# Mutating a minibinder against the endoribonuclease MazF

The target is the endoribonuclease MazF from Macrococcus.

Target sequence: MVEQGTIIKLDLNPTKGKEQAGYRPALVISNKDFNEFTNLVILCPISTTSNSFPLHINLEDNLFTKGKVLCQHPKTIDLNTREYKTIEKVSDEFLNKICTIVSACILPINQ

Starting binder: NRELTEGIERVRADLREAEALARQTSGSPRAIGEEFIREMRALLDGISSSEEAREYLAASRVLLNLLRQYQ

Predicted structure:
């Protein structure tokens, strides 16, 4: 099973209609227990867009993968039905940062 | 453009509140929050459309929620 904090490449746009986007990098943010119990992963796409949106978080400089993690776009994917390639792992510090930001998009706000 | 100006002012208010919350937070959540604040402040002067202001406002609301979880 793909580990939390792994960057993989896969086709993220199977429902985009008539145009294929090709393989794109994504960061697996779901933990080991979720991945094993559900046979799914939750991941955030990585994009090389020049957009400076604050929820697009720059990857660490020392990685082979370049771009920004799109923290507002978590997706649930069944990797058993998809072709994908494992690329590398991010640091635990970076992973914690991304998971913290994504969680803040979901957890209830106090009124 | 009033919509842009009002949006930017709301983001600045959210960032001031986030700074106050971060001072009352410790550990990695504080470090993450402070970095997020710095990045948003560095970029805020460059926004020029109400669409960008709305995006930044959404991000500042996420930042506040992040810090509030650790109070």
């Amino acid at each position: 099973m793909v580990e939390q904090g792994t960057i993989i490449k896969l086709d993220l746009n199977p429902t985009k209609g008539k145009e294929q986007a090709g393989y794109r990098p994504a960061l697996v943010i779901s933990n080991k227990d979720f991945n094993e119990f559900t046979n799914l992963v939750i991941l955030c796409p990585i994009s090389t867009t020049s957009n400076s949106f604050p929820l697009h978080i720059n990857l660490e400089d020392n990685l082979f993968t370049k771009g920004k993690v799109l923290c507002q776009h978590p997706k649930t994917i069944d990797l058993n039905t998809r072709e994908y390639k494992t690329i590398e792992k991010v640091s635990d510090e970076f992973l914690n940062k991304i998971c913290t930001i994504v969680s803040a998009c979901i957890l209830p706000i106090n009124q | 453009n009033r919509e842009l100006t009002e949006g930017i002012e709301r983001v600045r208010a959210d960032l001031r509140e986030a700074e106050a919350l971060a001072r009352q937070t410790s550990g990695s959540p504080r470090a993450i929050g402070e970095e997020f604040i710095r990045e948003m402040r560095a970029l805020l002067d460059g926004i020029s459309s109400s669409e960008e202001a709305r995006e930044y406002l959404a991000a500042s609301r996420v930042l506040l929620n992040l810090l509030r979880q650790y109070q």

All structures and binding changes here are computed predictions, not experimental observations.

## Design 1: phenylalanine 36 to leucine, alanine 42 to arginine, tyrosine 56 to histidine, arginine 68 to leucine

In the binder's second helix, Phe36 rests against target Pro54, Leu55 and Ile101. In the third, Tyr56 touches target Pro54 and hydrogen-bonds to the Ser52 backbone. Ala42 and Arg68 make no lasting contact.

This design is predicted to outbind the starting sequence and becomes the baseline, carrying all four mutations forward. Leu36 keeps only target Ile101, His56 keeps only Pro54, Leu68 grazes Gln111, and Arg42 stays free. Meanwhile, binder Ile32 gains target Ile101, and Ala59 gains Phe53 and Leu55. Smaller side chains may let the helices settle closer, though no mutation is isolated.

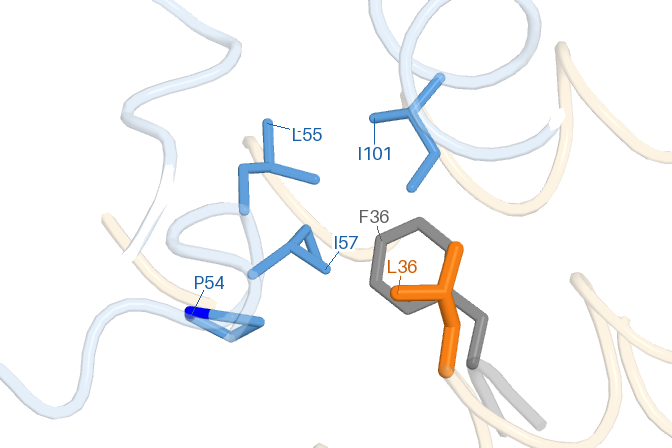
Phenylalanine 36 to leucine near target Pro54, Leu55, Ile57 and Ile101, with the old side chain gray, the new one orange and target residues blue. In every panel, a dashed line is a polar contact in that particular model; the discussion ignores those that don't recur across predictions.

## Design 2: leucine 43 to arginine, alanine 59 to serine, asparagine 65 to glutamine, leucine 68 to glycine

Binder Leu43 and Ala59 cover the target's Ser52–Leu55 loop. Asn65 hydrogen-bonds to the target backbone at Ala104 and Leu107 and touches Ile109, while Leu68 grazes Gln111.

With these mutations in place, predicted binding is far weaker than the baseline's. Arg43 bonds to the target's Phe53 backbone but lies near its Lys68, another positive charge. Ser59 loses Phe53, Gln65 bonds to the Leu107 and Pro108 backbone, and Gly68 skims Asn110. Repulsion and lost packing plausibly outweigh the new bonds.

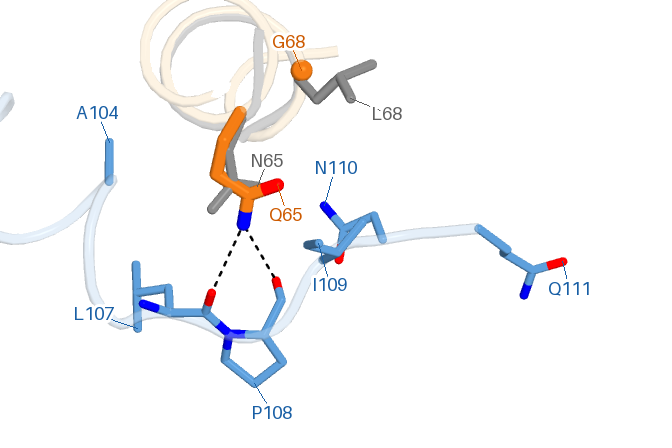
Asparagine 65 to glutamine and leucine 68 to glycine, with target Ala104 and Leu107 through Gln111.

## Design 3: leucine 36 to phenylalanine, leucine 43 to tyrosine

Both leucines sit in the binder's second helix, Leu36 against target Ile101 and Leu43 against Ser52 and Pro54.

The model expects binding to fall. Phe36 trades Ile101 for Pro54 and Leu55, and Tyr43 keeps only Ser52. The contacts that binder Ile32 and Ala59 gained in design 1 vanish, suggesting that aromatic bulk here props the surfaces apart.

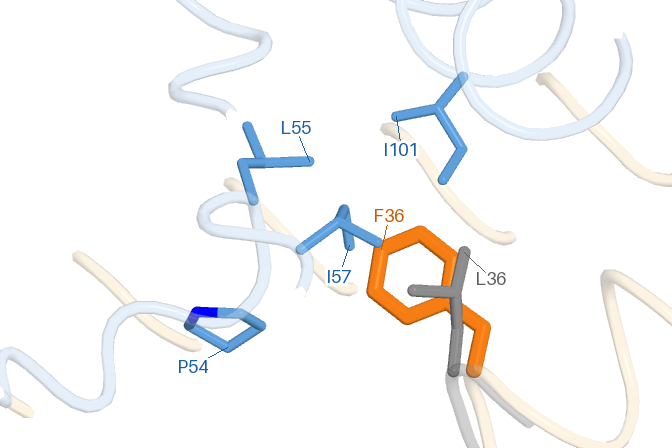
Leucine 36 to phenylalanine beside target Pro54, Leu55, Ile57 and Ile101.

## Design 4: valine 62 to threonine, leucine 66 to phenylalanine

From the binder's third helix, Val62 meets target Leu55, Ala104 and Cys105, and Leu66 meets Thr100, Ile101 and Ala104.

Computationally, this pair binds far less favorably than the baseline, with no reliable bound structure. A hydroxyl and a larger ring may both suit this mostly nonpolar patch poorly.

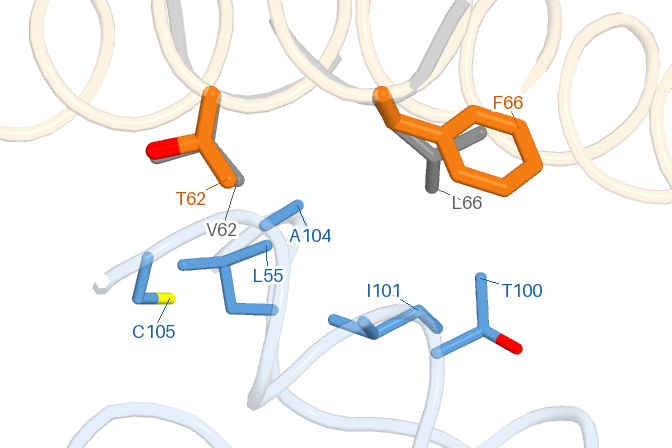
Valine 62 to threonine and leucine 66 to phenylalanine, with target Leu55, Thr100, Ile101, Ala104 and Cys105.

## Design 5: glutamate 55 to phenylalanine, leucine 66 to phenylalanine

Binder Glu55 leans on target Phe53, while Leu66 lies against the target helix around Ile101.

The variant is predicted to underperform the baseline badly, and its placement is uncertain. Phe66 is shared with design 4, making crowding there a suspect.

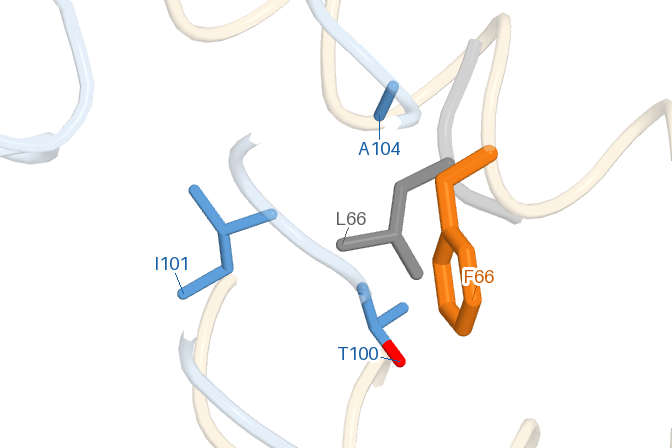
Leucine 66 to phenylalanine beside target Thr100, Ile101 and Ala104.

## Design 6: leucine 36 to proline, leucine 66 to glutamine

These binder leucines approach target Ile101 from different helices.

With both replaced, modelled binding is much weaker and no convincing complex forms. Proline tends to break helices, and glutamine brings a polar amide to a greasy contact, so either could be responsible.

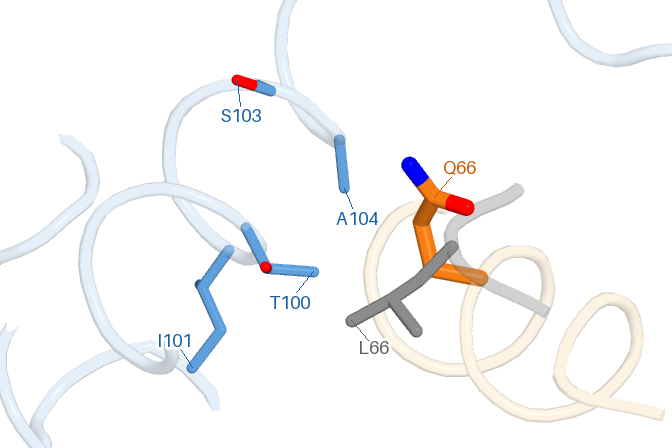
Leucine 66 to glutamine near target Thr100, Ile101, Ser103 and Ala104.

## Design 7: valine 62 to methionine, tyrosine 70 to serine

Binder Val62 fits among target Leu55, Ala104 and Cys105. Tyr70, near the binder's end, just brushes Thr100.

Here the model expects a steep drop in binding. Met62 keeps valine's partners and Ser70 has no lasting contact, but binder Ala59 loses target Phe53 and Leu55. The longer methionine may lift the helix off that loop.

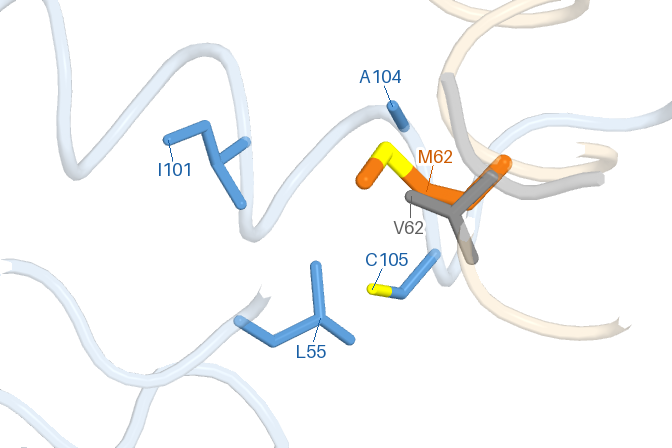
Valine 62 to methionine among target Leu55, Ile101, Ala104 and Cys105.

## Design 8: glutamate 55 to arginine, asparagine 65 to methionine, leucine 66 to asparagine, leucine 68 to isoleucine

Along the binder's third helix, Glu55 touches target Phe53, Asn65 bonds to the target backbone, Leu66 covers Ile101, and Leu68 grazes Gln111.

Computed binding compares very poorly with the baseline, and the binder cannot be placed reliably. Met65 cannot reproduce the amide's hydrogen bonds, while Asn66 puts an amide where nonpolar packing probably matters.

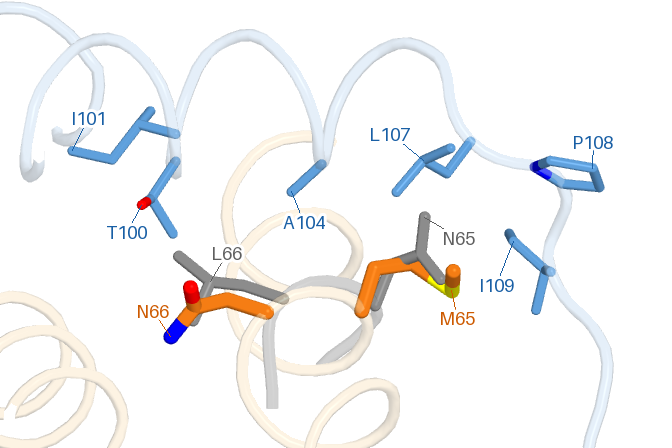
Asparagine 65 to methionine and leucine 66 to asparagine, with target Thr100, Ile101, Ala104 and Leu107 through Ile109.

## Design 9: isoleucine 32 to valine, leucine 66 to phenylalanine

Binder Ile32 contacts target Lys97 and shares Thr100 and Ile101 with Leu66.

This binder is predicted to fall well short of the baseline, without a trustworthy docking position. If Phe66 is too bulky, trimming nearby Ile32 does not appear to compensate.

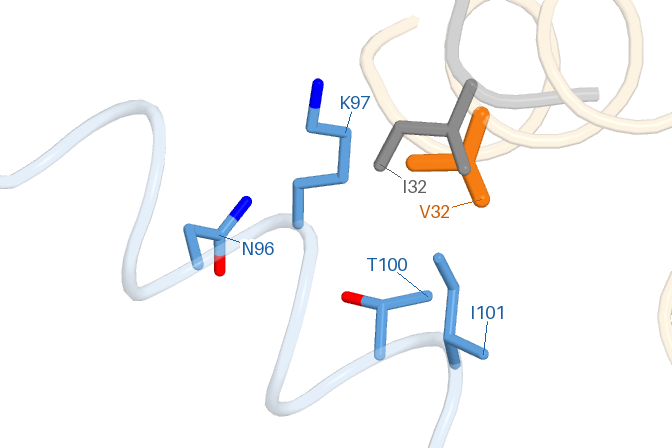
Isoleucine 32 to valine beside target Asn96, Lys97, Thr100 and Ile101.

## Design 10: glutamate 35 to asparagine, leucine 36 to tyrosine, alanine 59 to serine, asparagine 65 to serine

Binder Glu35 forms a salt bridge with target Lys97. Leu36 touches Ile101, Ala59 sits against Phe53 through Leu55, and Asn65 bonds to the target backbone.

With these changes, predicted binding is far weaker and the arrangement unresolved. Asn35 lacks the bridge's charge, Ser65 may be too short for the backbone bonds, and Tyr36 restores aromatic bulk.

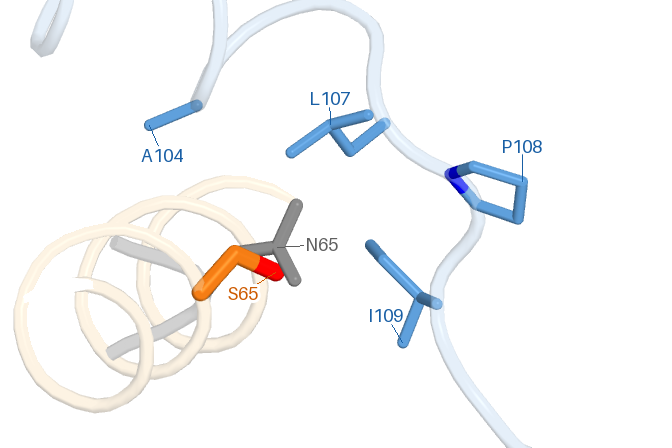
Asparagine 65 to serine near target Ala104, Leu107, Pro108 and Ile109.

## Design 11: leucine 66 to isoleucine, glutamine 69 to glutamate

Binder Leu66 lies on the target helix. A turn later, Gln69 touches target Leu107 and hydrogen-bonds to the Pro108 backbone.

For this pair, the model expects binding to decline. Ile66 retains leucine's partners, but Glu69 exchanges its contacts for a hydrogen bond to Asn110. Binder Ile32 also loses target Ile101, and Ala59 loses Phe53. Glutamate cannot donate a bond to a backbone carbonyl as glutamine can, which may explain the shift.

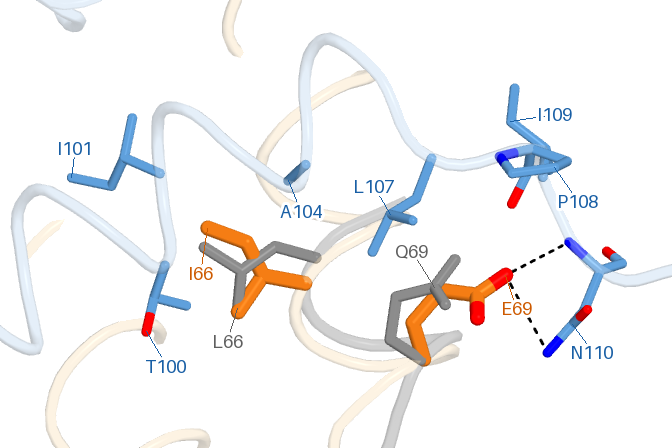
Leucine 66 to isoleucine and glutamine 69 to glutamate, with target Thr100, Ile101, Ala104 and Leu107 through Asn110.

## Design 12: leucine 36 to methionine, methionine 40 to leucine, leucine 43 to threonine, alanine 59 to methionine

Binder Met40, Leu43 and Ala59 surround target Pro54, while Leu36 touches Ile101.

Computationally, binding is far poorer than the baseline's, and no dependable complex emerges. Methionine may overfill alanine's space against the loop, although the other mutations could contribute.

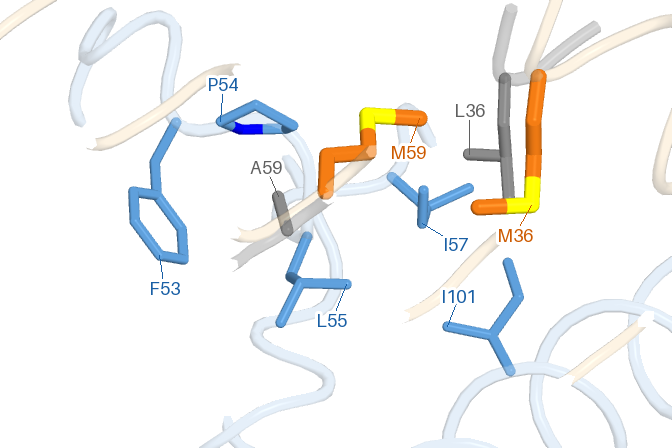
Alanine 59 to methionine and leucine 36 to methionine, with target Phe53 through Leu55, Ile57 and Ile101.

## Design 13: isoleucine 32 to leucine, valine 62 to tryptophan, asparagine 65 to tyrosine, glutamine 69 to tryptophan

Binder Ile32 and Val62 pack against the target helix, and Asn65 and Gln69 hydrogen-bond to the backbone around its end.

The design is predicted to trail the baseline by a wide margin, with no clear binding mode. Large rings probably crowd the surface while removing the amides' bonds.

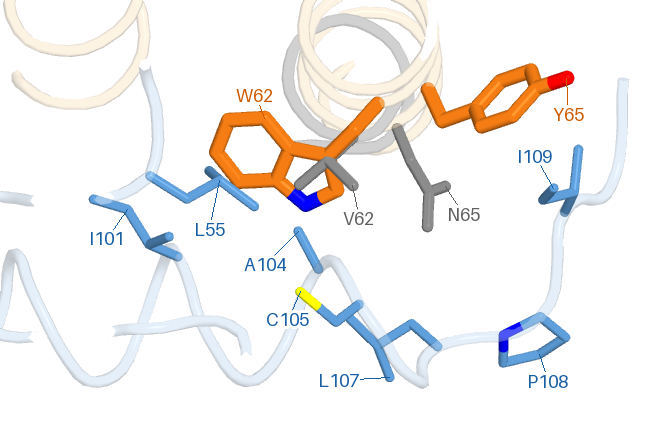
Valine 62 to tryptophan and asparagine 65 to tyrosine, with target Leu55, Ile101, Ala104, Cys105 and Leu107 through Ile109.

## Design 14: leucine 43 to isoleucine, glutamate 55 to methionine, alanine 59 to tryptophan, leucine 66 to glycine

Binder Leu43, Glu55 and Ala59 line the target loop around Phe53 and Pro54. Leu66 covers the target helix.

With these substitutions, modelled binding is much weaker and the binder's position doubtful. Trp59 likely collides with the loop, while Gly66 removes a packing side chain and may loosen its own helix.

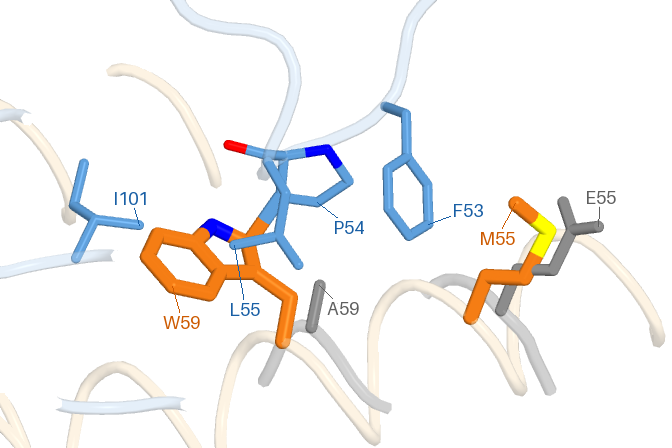
Alanine 59 to tryptophan and glutamate 55 to methionine, with target Phe53 through Leu55 and Ile101.

## Design 15: isoleucine 32 to glutamate, leucine 43 to tyrosine

Binder Ile32 touches target Lys97, Thr100 and Ile101, and Leu43 touches Ser52 and Pro54.

The model expects binding to fall sharply and finds no credible fit. Design 3 still docks with Tyr43, which points toward Glu32. Even with target Lys97 nearby, a charge may be costly against Ile101.

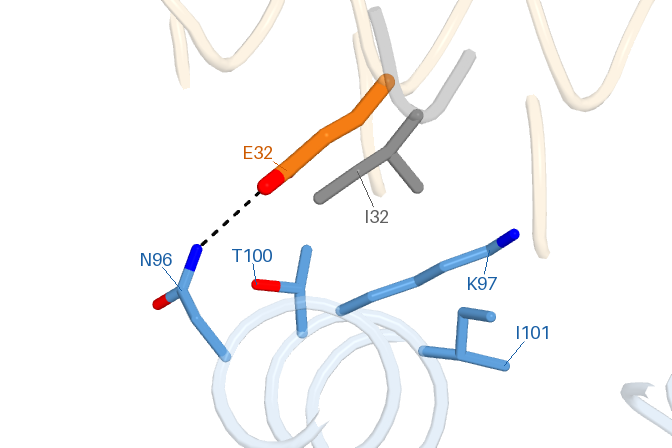
Isoleucine 32 to glutamate beside target Asn96, Lys97, Thr100 and Ile101.

## Design 16: methionine 40 to serine, tyrosine 70 to histidine

Binder Met40 touches target Pro54, and Tyr70 brushes Thr100.

Computed binding compares favorably with the baseline, so both mutations are kept in a new baseline. Ser40 and His70 preserve those contacts, and binder Leu43 gains target Phe53. Less bulk at position 40 may let the loop nestle closer, though His70 could also contribute.

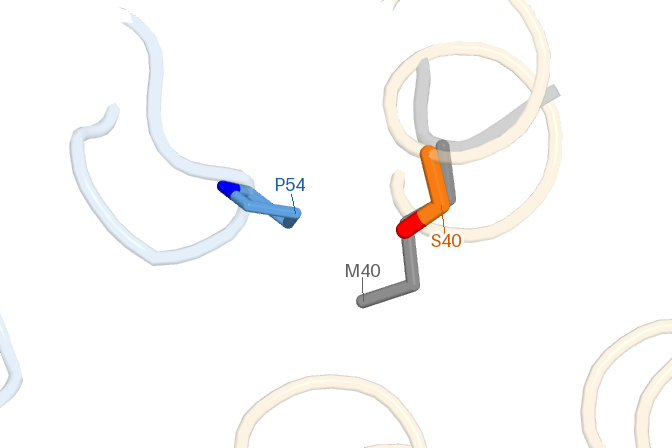
Methionine 40 to serine beside target Pro54.

## Design 17: leucine 4 to arginine, glutamate 9 to arginine, glutamate 51 to glutamine, leucine 63 to alanine

Leu4 and Glu9 sit in the binder's first helix, Glu51 and Leu63 in its third. None contacts the target steadily.

This variant is predicted to outperform the baseline and replaces it, with all four mutations retained. The new residues also stay off the target, yet binder Glu39 gains target Pro54 and His56 gains Phe53. Altered charge or internal packing might be responsible, but the contacts do not explain how.

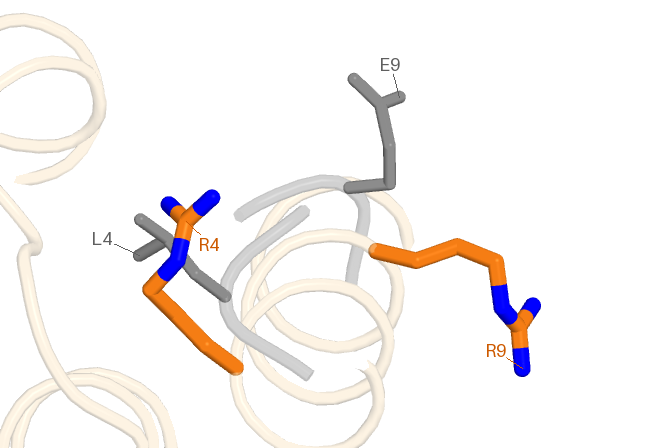
Leucine 4 to arginine and glutamate 9 to arginine, with no target residue close enough to draw.

## Design 18: isoleucine 32 to threonine, glutamate 39 to isoleucine, valine 62 to leucine, leucine 66 to phenylalanine

Binder Ile32, Val62 and Leu66 hold the target helix, while Glu39 touches Pro54.

With these mutations, predicted binding is far weaker and the complex ill-defined. Phe66 again accompanies a lost fit, though polar Thr32 and larger Leu62 are also plausible causes.

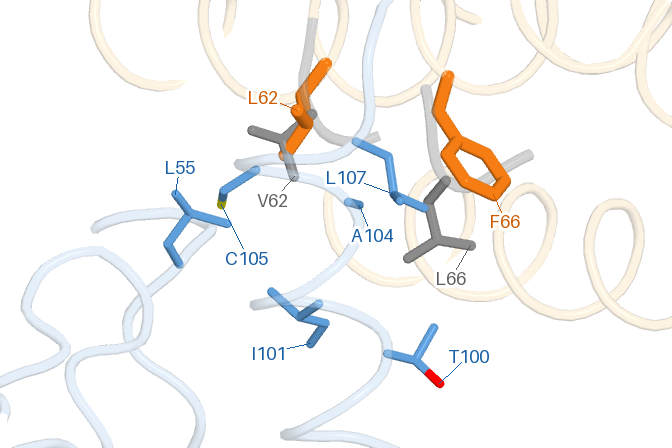
Valine 62 to leucine and leucine 66 to phenylalanine, with target Leu55, Thr100, Ile101, Ala104, Cys105 and Leu107.

## Design 19: glutamate 39 to glutamine, glutamate 55 to threonine, arginine 61 to phenylalanine, leucine 68 to isoleucine

Binder Glu39 and Glu55 touch target Pro54 and Phe53, respectively. Arg61 grazes Ile109, and Leu68 now has no lasting contact.

The model expects a large loss of binding and cannot settle on a placement. These modest contacts do not readily explain it, though β-branched threonine and isoleucine may destabilize the third helix.

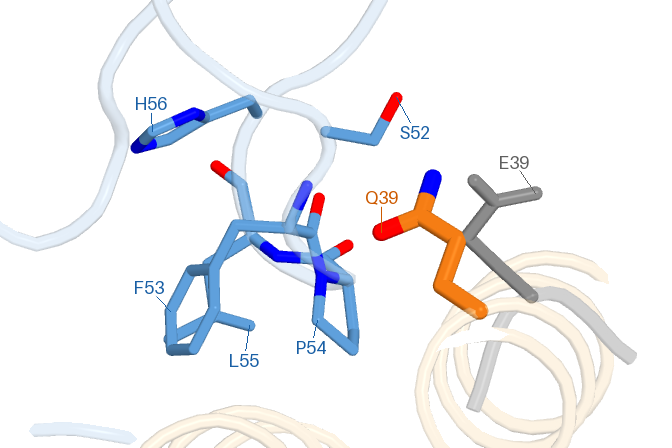
Glutamate 39 to glutamine, laid onto the earlier design's pose, with target Ser52 through His56.

## What the predictions favor against MazF

The best design overall is design 17, which includes the mutations from designs 1 and 16. It has a confidently modelled interface and far better predicted binding than the starting binder.

Final binder: NRERTEGIRRVRADLREAEALARQTSGSPRAIGEELIRESRRLLDGISSSQEAREHLAASRVALNLLLQHQ

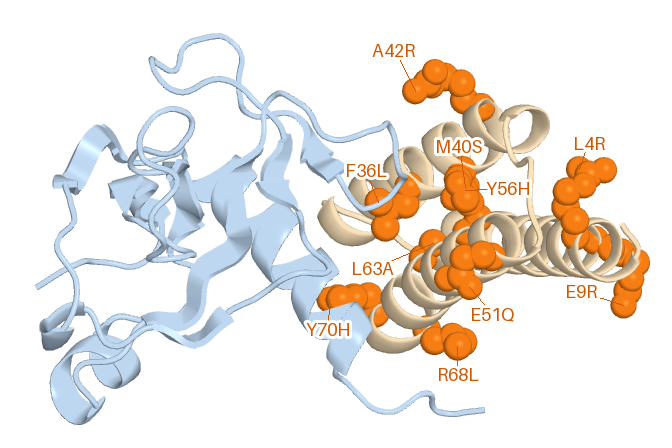
The final complex, with the target pale blue, the binder pale orange and side chains that differ from the start as orange spheres.

Because mutations always come in groups, preferences at single positions are inferences. Against the target helix from Lys97 to Cys105, the predictions favor moderately sized aliphatic side chains: binder Ile32, Leu36, Val62 and Leu66. Against the Ser52–Leu55 loop, they favor a tiny Ala59 and a nonpolar Leu43, flanked by Glu39, Glu55 and His56, with a small residue at position 40.

The favored polar contacts are binder Glu35 pairing with target Lys97, and the amides of Asn65 and Gln69 bonding to the target backbone. Binder Ser28, never mutated, hydrogen-bonds to target Asn96.

The predictions argue against aromatic rings at binder positions 36, 43 and 66, extra bulk at 59 and 62, polar or charged groups at 32, 62 and 66, positive charge at 43, and proline within the binding helices.